The target is a DUF7417 domain-containing protein from unclassified Caudoviricetes.

Target sequence: MEEYSFTPMTACAIVEQEVMADEFEETAAWQYLIDTGLAWRLQGWYGRTAKRLIDEGYCTYTDRAHEV

Starting nanobody, numbered sequentially along the chain: QVQLVESGGGLVQAGGSLRLSCAASGSISGVYLMGWYRQAPGKQRDFLAVIVDGLIPQYADSVKGRFTISRDNAKNTAYLQMNSLKVEDTAVYYCAALISDDGTRYYWGQGTQVTVSS

The predicted pose of the binder on its target:
């Protein structure tokens, strides 16, 4: 079983289009930023984009009660 | 531990069809994102398709119109229907999934071989 782990740096590079990424990788990177809370602590456009993706159903918001 | 298991690969003549399955199992609260990739020997892994629950799937241009991704959320399973297969579709096909418990990582299956003969 292979797995890939994001870091704040790798996720940000994908969503800022500093590296080439496919649609799966872009969606996964945004979900990482949402799940870690970084989307709300970085520059404002991160939060606006994350909110739009959640509203459109591409990403989900999960509070801490659902992480266990 | 999460496991992804692909099945349905094999040998098929050009113009034929195959349906791949990818079942996610283990300690899973949910699978939000499922996708398919392929890799031919000596080449980079190619993105093929991705599906988010409840949304229209997205495809790479090379397979649009020939391949269809779908999912069965009750079984945490994704499918890839491959029609009008070509010799250049020969590759190991991999499933990928993002699991909801921890968005820090996503998982890959072991792969299933698809061989298209002319």
């Amino acid at each position: 079983m292979e797995e890939y782990s994001f870091t704040p740096m790798t996720a940000c590079a994908i969503v800022e289009q500093e590296v080439m990424a496919d649609e799966f990788e872009e969606t996964a990177a945004w979900q990482y930023l949402i799940d870690t809370g970084l989307a709300w602590r970085l520059q404002g456009w991160y939060g606006r984009t994350a909110k739009r993706l959640i509203d459109e159903g591409y990403c989900t918001y999960t509070d801490r009660a659902h992480e266990v | 531990q999460v496991q992804l298991v692909e099945s349905g690969g094999g040998l098929v003549q050009a113009g034929g069809s195959l349906r791949l399955s990818c079942a996610a199992s283990g300690s899973i609260s949910g699978v939000y994102l499922m996708g398919w990739y392929r890799q031919a020997p000596g080449k980079q892994r190619d993105f093929l398709a991705v599906i988010v629950d409840g949304l229209i799937p997205q495809y790479a241009d090379s397979v649009k119109g020939r391949f269809t991704i779908s999912r069965d959320n009750a079984k945490n399973t994704a499918y890839l229907q491959m029609n009008s297969l070509k010799v250049e579709d020969t590759a190991v096909y991999y499933c990928a999934a993002l699991i909801s418990d921890d968005g820090t990582r996503y998982y890959w299956g072991q792969g299933t071989q698809v061989t298209v003969s002319s």

All structures and effects on binding here are computed predictions, presumably reasonable guesses, and none has been measured.

The first mutant carries L55G in CDR2, where the leucine rests against the target's Gly57 and Tyr58. Built from the starting design, it is predicted to be the stronger binder. Gly55 only grazes target Gly57, but binder Ile56 now makes a main-chain hydrogen bond to that residue, and binder Val52 settles against target Cys59 and Thr60. Removing the side chain probably lets the loop sit closer. This mutant becomes the template, the best design so far, on which further substitutions are made.

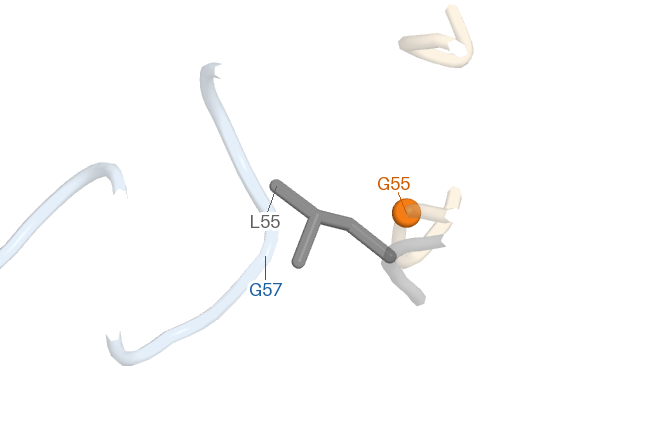
L55G beside target Gly57, with the old binder overlaid on the new pose, the old side chain in gray, the new residue in orange and the target in blue. The close-ups each come from a single predicted structure, whose polar contacts are dashed; the text counts only contacts that most of the models share.

G103Y and Y106E come together in CDR3. Gly103 skims target Phe6, Tyr32 and Asp35, while Tyr106 pairs its backbone with target Tyr4 and nestles among Tyr4, Phe6 and Phe24. Compared with the template, the mutant shows a large loss of predicted affinity. It cannot be docked reliably. A carboxylate in that aromatic cluster is the likely problem, though the pair does not isolate it.

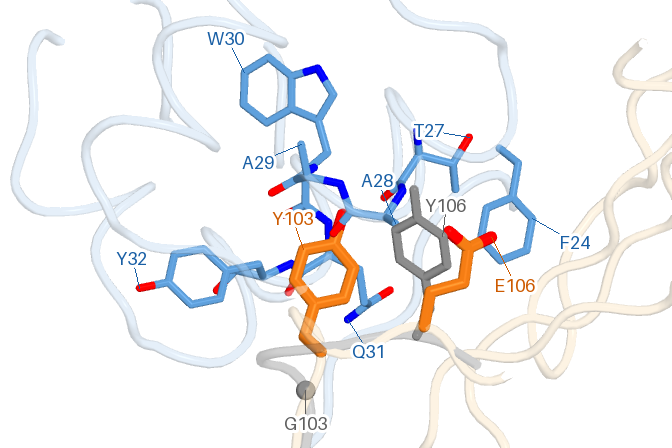
G103Y and Y106E overlaid on the earlier pose, near target Phe24, Ala28, Gln31 and Tyr32.

G103R and T104E change the same glycine and its neighbor, which hydrogen-bonds backbone to backbone with target Phe6 and leans on target Tyr32. Affinity is estimated to be lower than the template's. Glu104 keeps both contacts and Arg103 forms a salt bridge with target Asp35, but the binder's own Tyr32 leaves Asp35 for other partners. The new bridge may displace a more useful interaction.

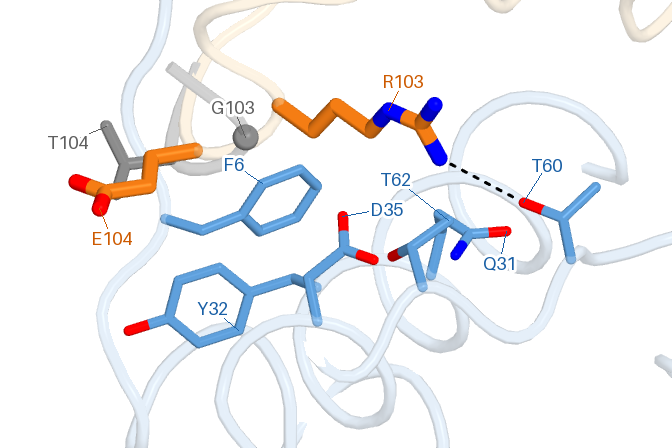
G103R and T104E with target Phe6, Tyr32 and Asp35.

S100F replaces a CDR3 serine whose backbone hydrogen-bonds to target Arg64. In the model, it leaves the nanobody an equally good binder. The ring lies against target Asp35 and Arg64, but the main-chain bond from binder Thr104 to target Phe6 is among the contacts lost, so gains and losses plausibly cancel. The serine stays.

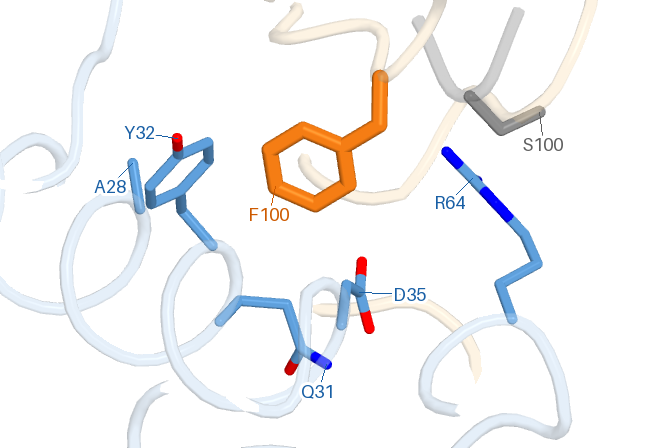
S100F near target Asp35 and Arg64, with the old binder overlaid on the new pose.

Y32F removes the hydroxyl from a CDR1 tyrosine that contacts target Gln31 and Thr60 and hydrogen-bonds to Asp35. This mutant is predicted to bind more weakly than the template. Its placement is uncertain, but since only the hydroxyl differs, the bond to target Asp35 probably matters.

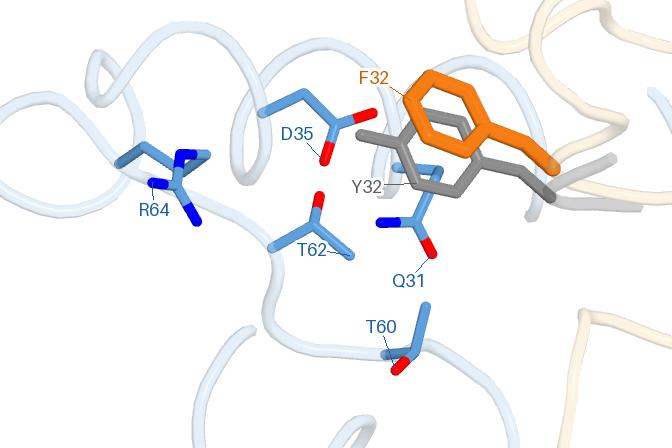
Y32F among target Gln31, Asp35 and Thr60.

G35Q alters a CDR1 glycine just within reach of target Phe24, and R105G removes a CDR3 arginine that forms a salt bridge with target Glu3 and touches Ser5. Relative to the template, the pair brings a large drop in computed affinity. No dependable complex emerges. Crowding of target Phe24, loss of the charge pair and a looser CDR3 could each contribute.

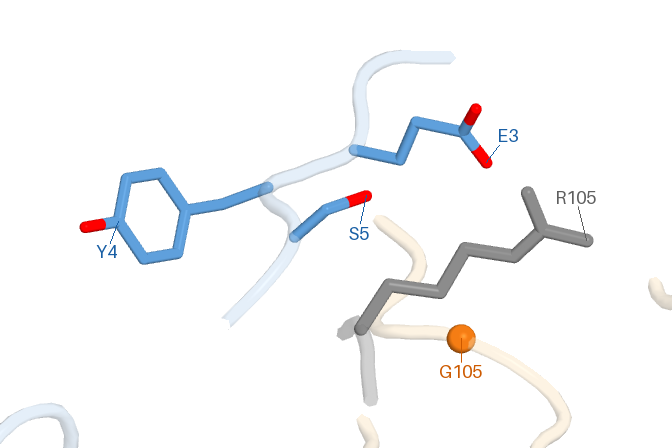
R105G overlaid on the earlier pose, beside target Glu3, Tyr4 and Ser5.

V52T swaps a methyl for a hydroxyl in CDR2, where the valine lies along target Tyr58, Cys59 and Thr60. The estimated affinity is far higher than the template's. Thr52 keeps the Tyr58 contact and hydrogen-bonds to the backbone of target Gly57, while binder Ile56 gives up its own bond there and rests on Tyr58. Threonine seems to satisfy an exposed backbone group while preserving valine's shape. This is the new template.

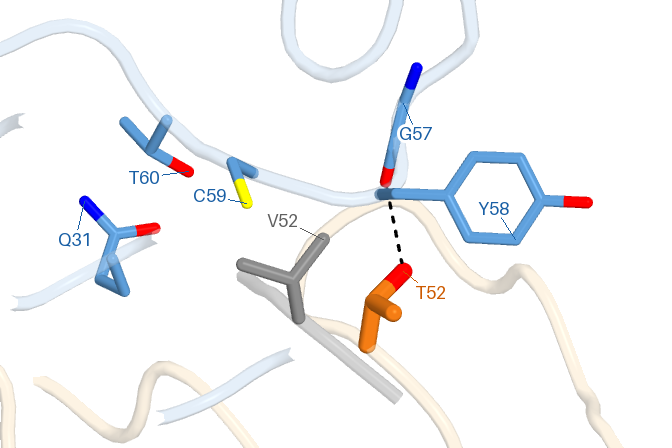
V52T with target Gly57, Tyr58, Cys59 and Thr60.

G54S adds a small side chain where CDR2 brushes target Gly57. It leaves predicted binding about where it was. Ser54 hydrogen-bonds to the Gly57 backbone, and binder Asp53 to target Thr60, but these bonds may do little more than replace bonds to water. The substitution is not kept.

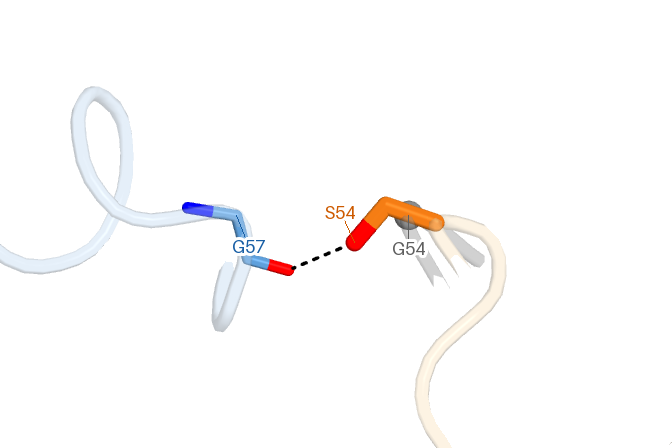
G54S beside target Gly57.

G30R puts an arginine at a CDR1 position with no consistent target contact. The mutant is modelled as neither stronger nor weaker than the template. Arg30 only glances off target Thr60, presumably too lightly to matter, and the template is unchanged.

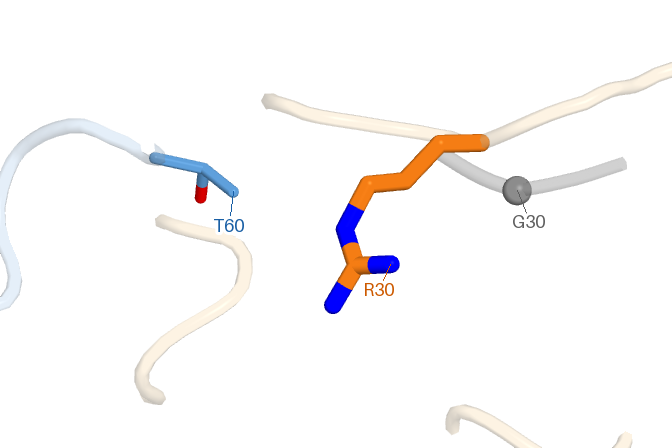
G30R near target Thr60.

D102N neutralizes a CDR3 aspartate at the fringe of target Arg64. Against the template, it shows essentially no change in expected affinity. Asn102 finds no lasting partner, suggesting that this position contributes little, and the aspartate stays.

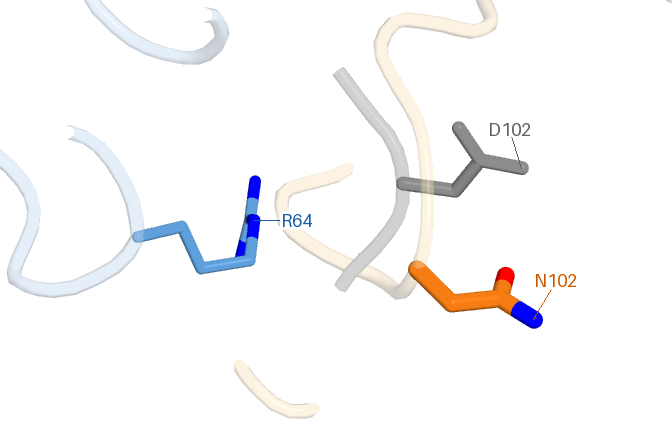
D102N near target Arg64.

G30R returns with D53L, which replaces a CDR2 aspartate in faint contact with target Thr60. Affinity is estimated to be higher than the template's. Arg30 skims target Thr60, Tyr61 and Thr62, and Leu53 still only grazes Thr60. Elsewhere, the backbone of binder Gly103 gains a hydrogen bond to target Arg64. Since G30R alone was neutral, D53L or the combination appears responsible. The local contacts explain little, though shedding negative charge may suit this acidic target. Both substitutions enter the template.

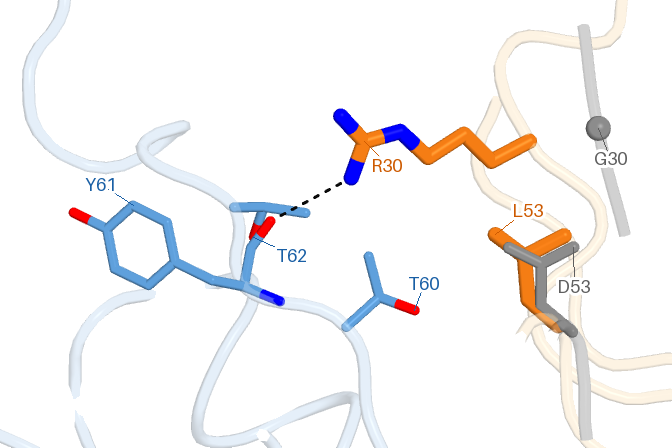
G30R and D53L with target Thr60, Tyr61 and Thr62.

G103Q and R105G replace the glycine now bonded to target Arg64 and the arginine, which here lies loosely along target Glu3, Tyr4 and Ser5. They leave the nanobody a weaker binder by prediction. Both new residues make only marginal contact, the Arg64 bond disappears, and binder Thr104 lifts off target Tyr32. CDR3 probably sits less securely, though either substitution could be the cause.

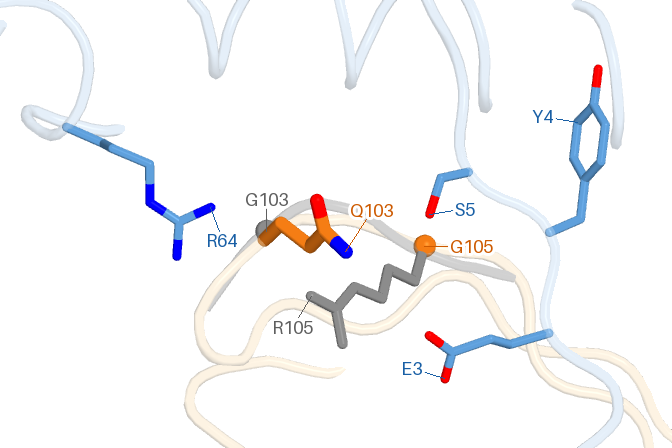
G103Q and R105G with target Glu3, Tyr4, Ser5 and Arg64.

G35D changes only the glycine bordering target Phe24. The resulting mutant is predicted to be much weaker than the template. It has no trustworthy pose, and I suspect a buried charge beside that ring is costly in both space and desolvation.

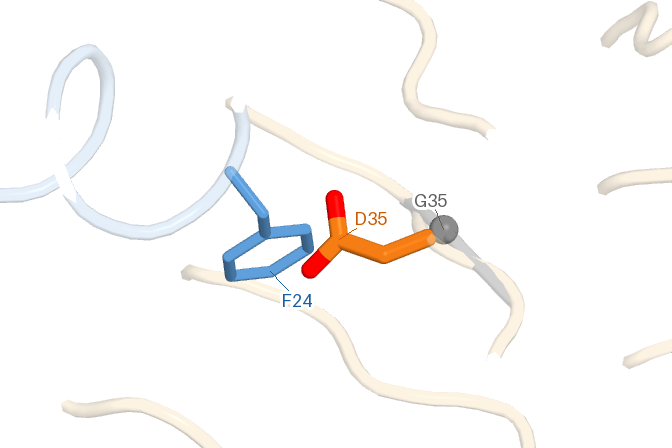
G35D overlaid on the earlier pose, beside target Phe24.

G35T tries threonine next to target Phe24, together with I56L in CDR2, where isoleucine contacts target Gly57 and Tyr58. Compared with the template, the mutant loses modelled affinity. Thr35 presses on Phe24 and Leu56 keeps the same partners, but binder Gly103 and Tyr106 lose touch with target Arg64 and Ala28, respectively. Added bulk at position 35 may shift the target, although I56L cannot be excluded.

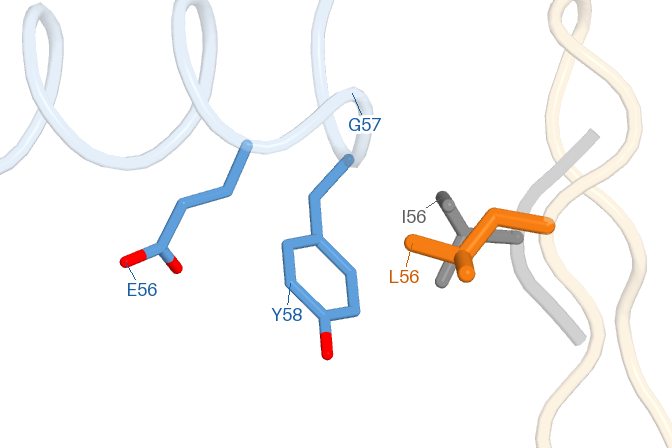
I56L with target Glu56, Gly57 and Tyr58.

L98Y and S100Y enlarge two CDR3 residues, a leucine against target Ala28 and Gln31 and a serine hydrogen-bonded to target Arg64. The affinity estimate is close to the template's. Tyr98 additionally reaches target Phe6 and Phe24, and Tyr100 both bonds to and lies against Arg64. Contacts lost at binder Gly103 and Thr104 perhaps offset this, and neither tyrosine is kept.

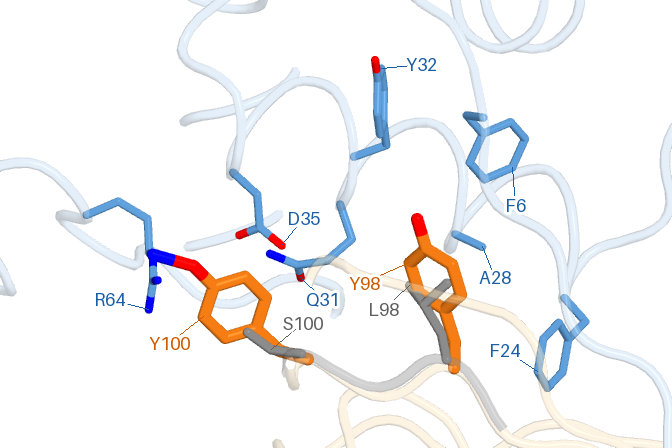
L98Y and S100Y with target Phe6, Phe24, Ala28, Gln31 and Arg64.

G35L offers target Phe24 a hydrophobic neighbor in place of glycine. It leaves the nanobody a far weaker binder in the prediction, without a well-defined pose. Polar, charged and nonpolar replacements have now all accompanied losses, which points to a simple lack of room.

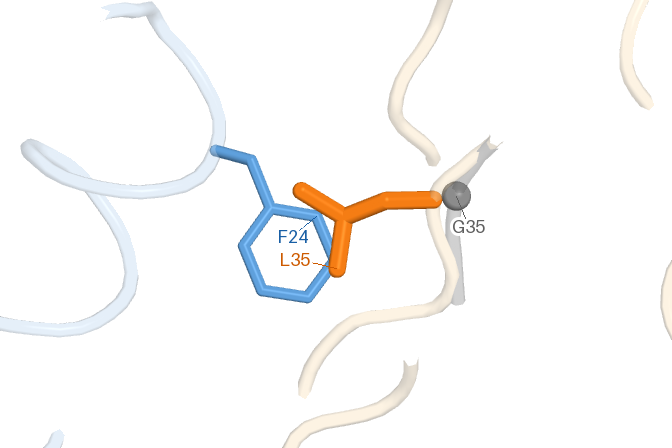
G35L overlaid on the earlier pose, beside target Phe24.

R30T shortens the CDR1 arginine that skims target Thr60, Tyr61 and Thr62. The mutant is computed to bind neither more nor less strongly than the template. Thr30 makes no persistent contact, so the arginine's light touches probably add little. The template retains Arg30.

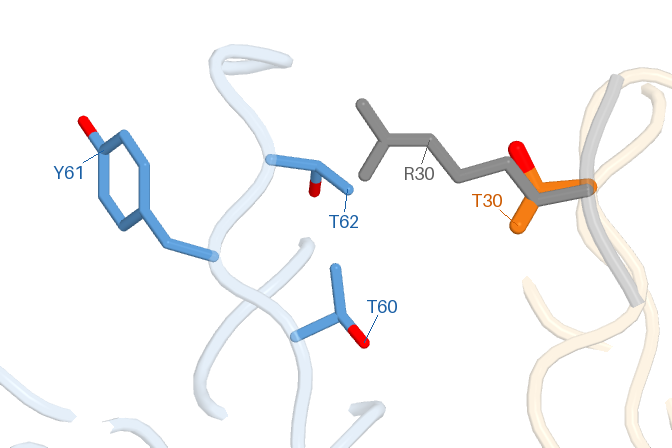
R30T near target Thr60, Tyr61 and Thr62.

G103Y is now paired with T104D. In the template, Gly103 bonds through its backbone to target Arg64, while Thr104 touches target Tyr32 and hydrogen-bonds to Asp35. The mutant shows a gain in predicted affinity. Tyr103 spreads across target Tyr32, Asp35, Thr36 and Arg64, Asp104 pairs its backbone with target Phe6, and binder Tyr32 adds hydrogen bonds to target Thr62 and Arg64. The ring plausibly covers a surface that glycine left open, but neither substitution is tested alone. The result also supports suspecting Y106E in the earlier G103Y mutant. Both substitutions are carried forward.

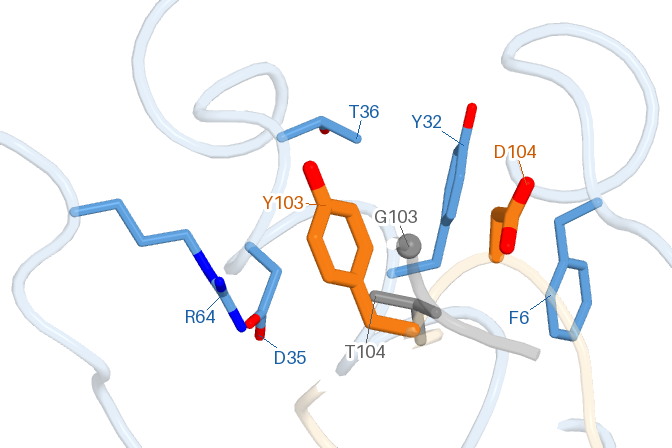
G103Y and T104D with target Phe6, Tyr32, Asp35, Thr36 and Arg64.

L33P and Y106H alter the CDR1 leucine lying on target Phe24, Thr27 and Ala28, and the CDR3 tyrosine among target Tyr4, Phe6 and Phe24. Affinity is estimated to be far below the template's. His106 keeps the tyrosine's partners, but Pro33 no longer reaches Ala28, and binder Tyr32 and Ser100 lose their bonds to target Arg64. Proline may distort CDR1, and the smaller, more polar histidine may fill the aromatic cluster less well.

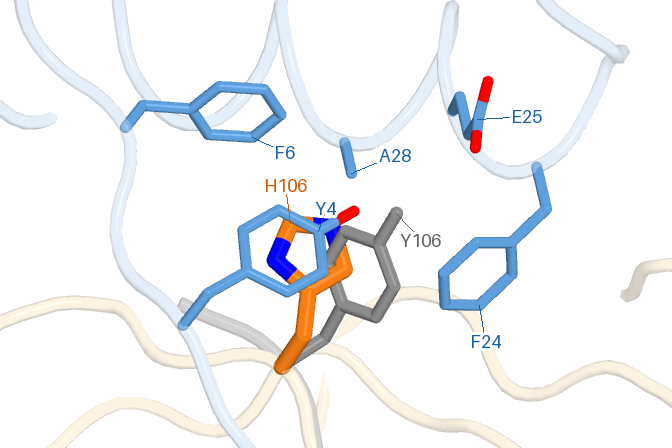
Y106H with target Tyr4, Phe6 and Phe24.

The best design overall is therefore the template carrying G30R, V52T, D53L, L55G, G103Y and T104D. Its interface is modelled with confidence, and it is predicted to bind far better than the starting nanobody.

Final sequence: QVQLVESGGGLVQAGGSLRLSCAASGSISRVYLMGWYRQAPGKQRDFLAVITLGGIPQYADSVKGRFTISRDNAKNTAYLQMNSLKVEDTAVYYCAALISDDYDRYYWGQGTQVTVSS

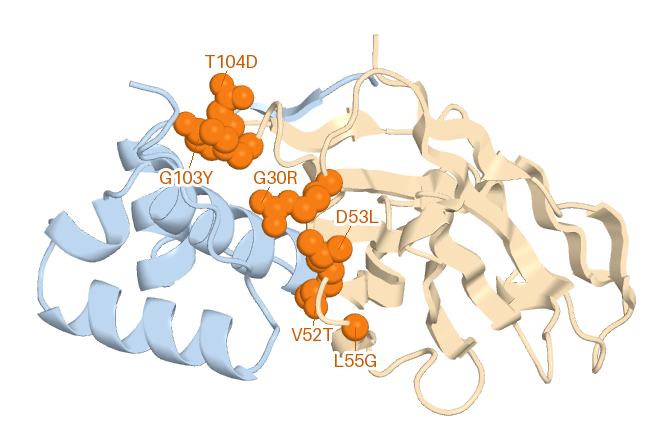
The whole final complex, with the target in pale blue, the binder in pale orange and the side chains that differ from the start as orange spheres.

Against this target, the predictions favor a hydrophobic cradle for its Phe24, built from binder Leu33, Tyr37, Phe47, Val50, Ala96 and Tyr106, with glycine at 35 apparently leaving room for the ring. They favor a CDR3 whose backbone pairs with target Phe6 and Tyr4 through positions 104 and 106, with Arg105 facing target Glu3. Around target Asp35 and Arg64, the preferred binder has a hydroxyl-bearing tyrosine at 32 and Tyr103 together with Asp104. In CDR2, the predictions prefer threonine at 52 to meet the backbone of target Gly57, glycine at 55, and leucine over aspartate at 53, at least alongside Arg30.

They argue against a side chain at binder position 35 or loss of the hydroxyl at 32. On the less certain evidence of paired substitutions, they also disfavor proline at 33, Arg103 with Glu104, glycine at 105, and glutamate or histidine at 106. Binder positions 30, 54, 98, 100 and 102 tolerate the changes tried, but extra contacts there bring no predicted gain by themselves.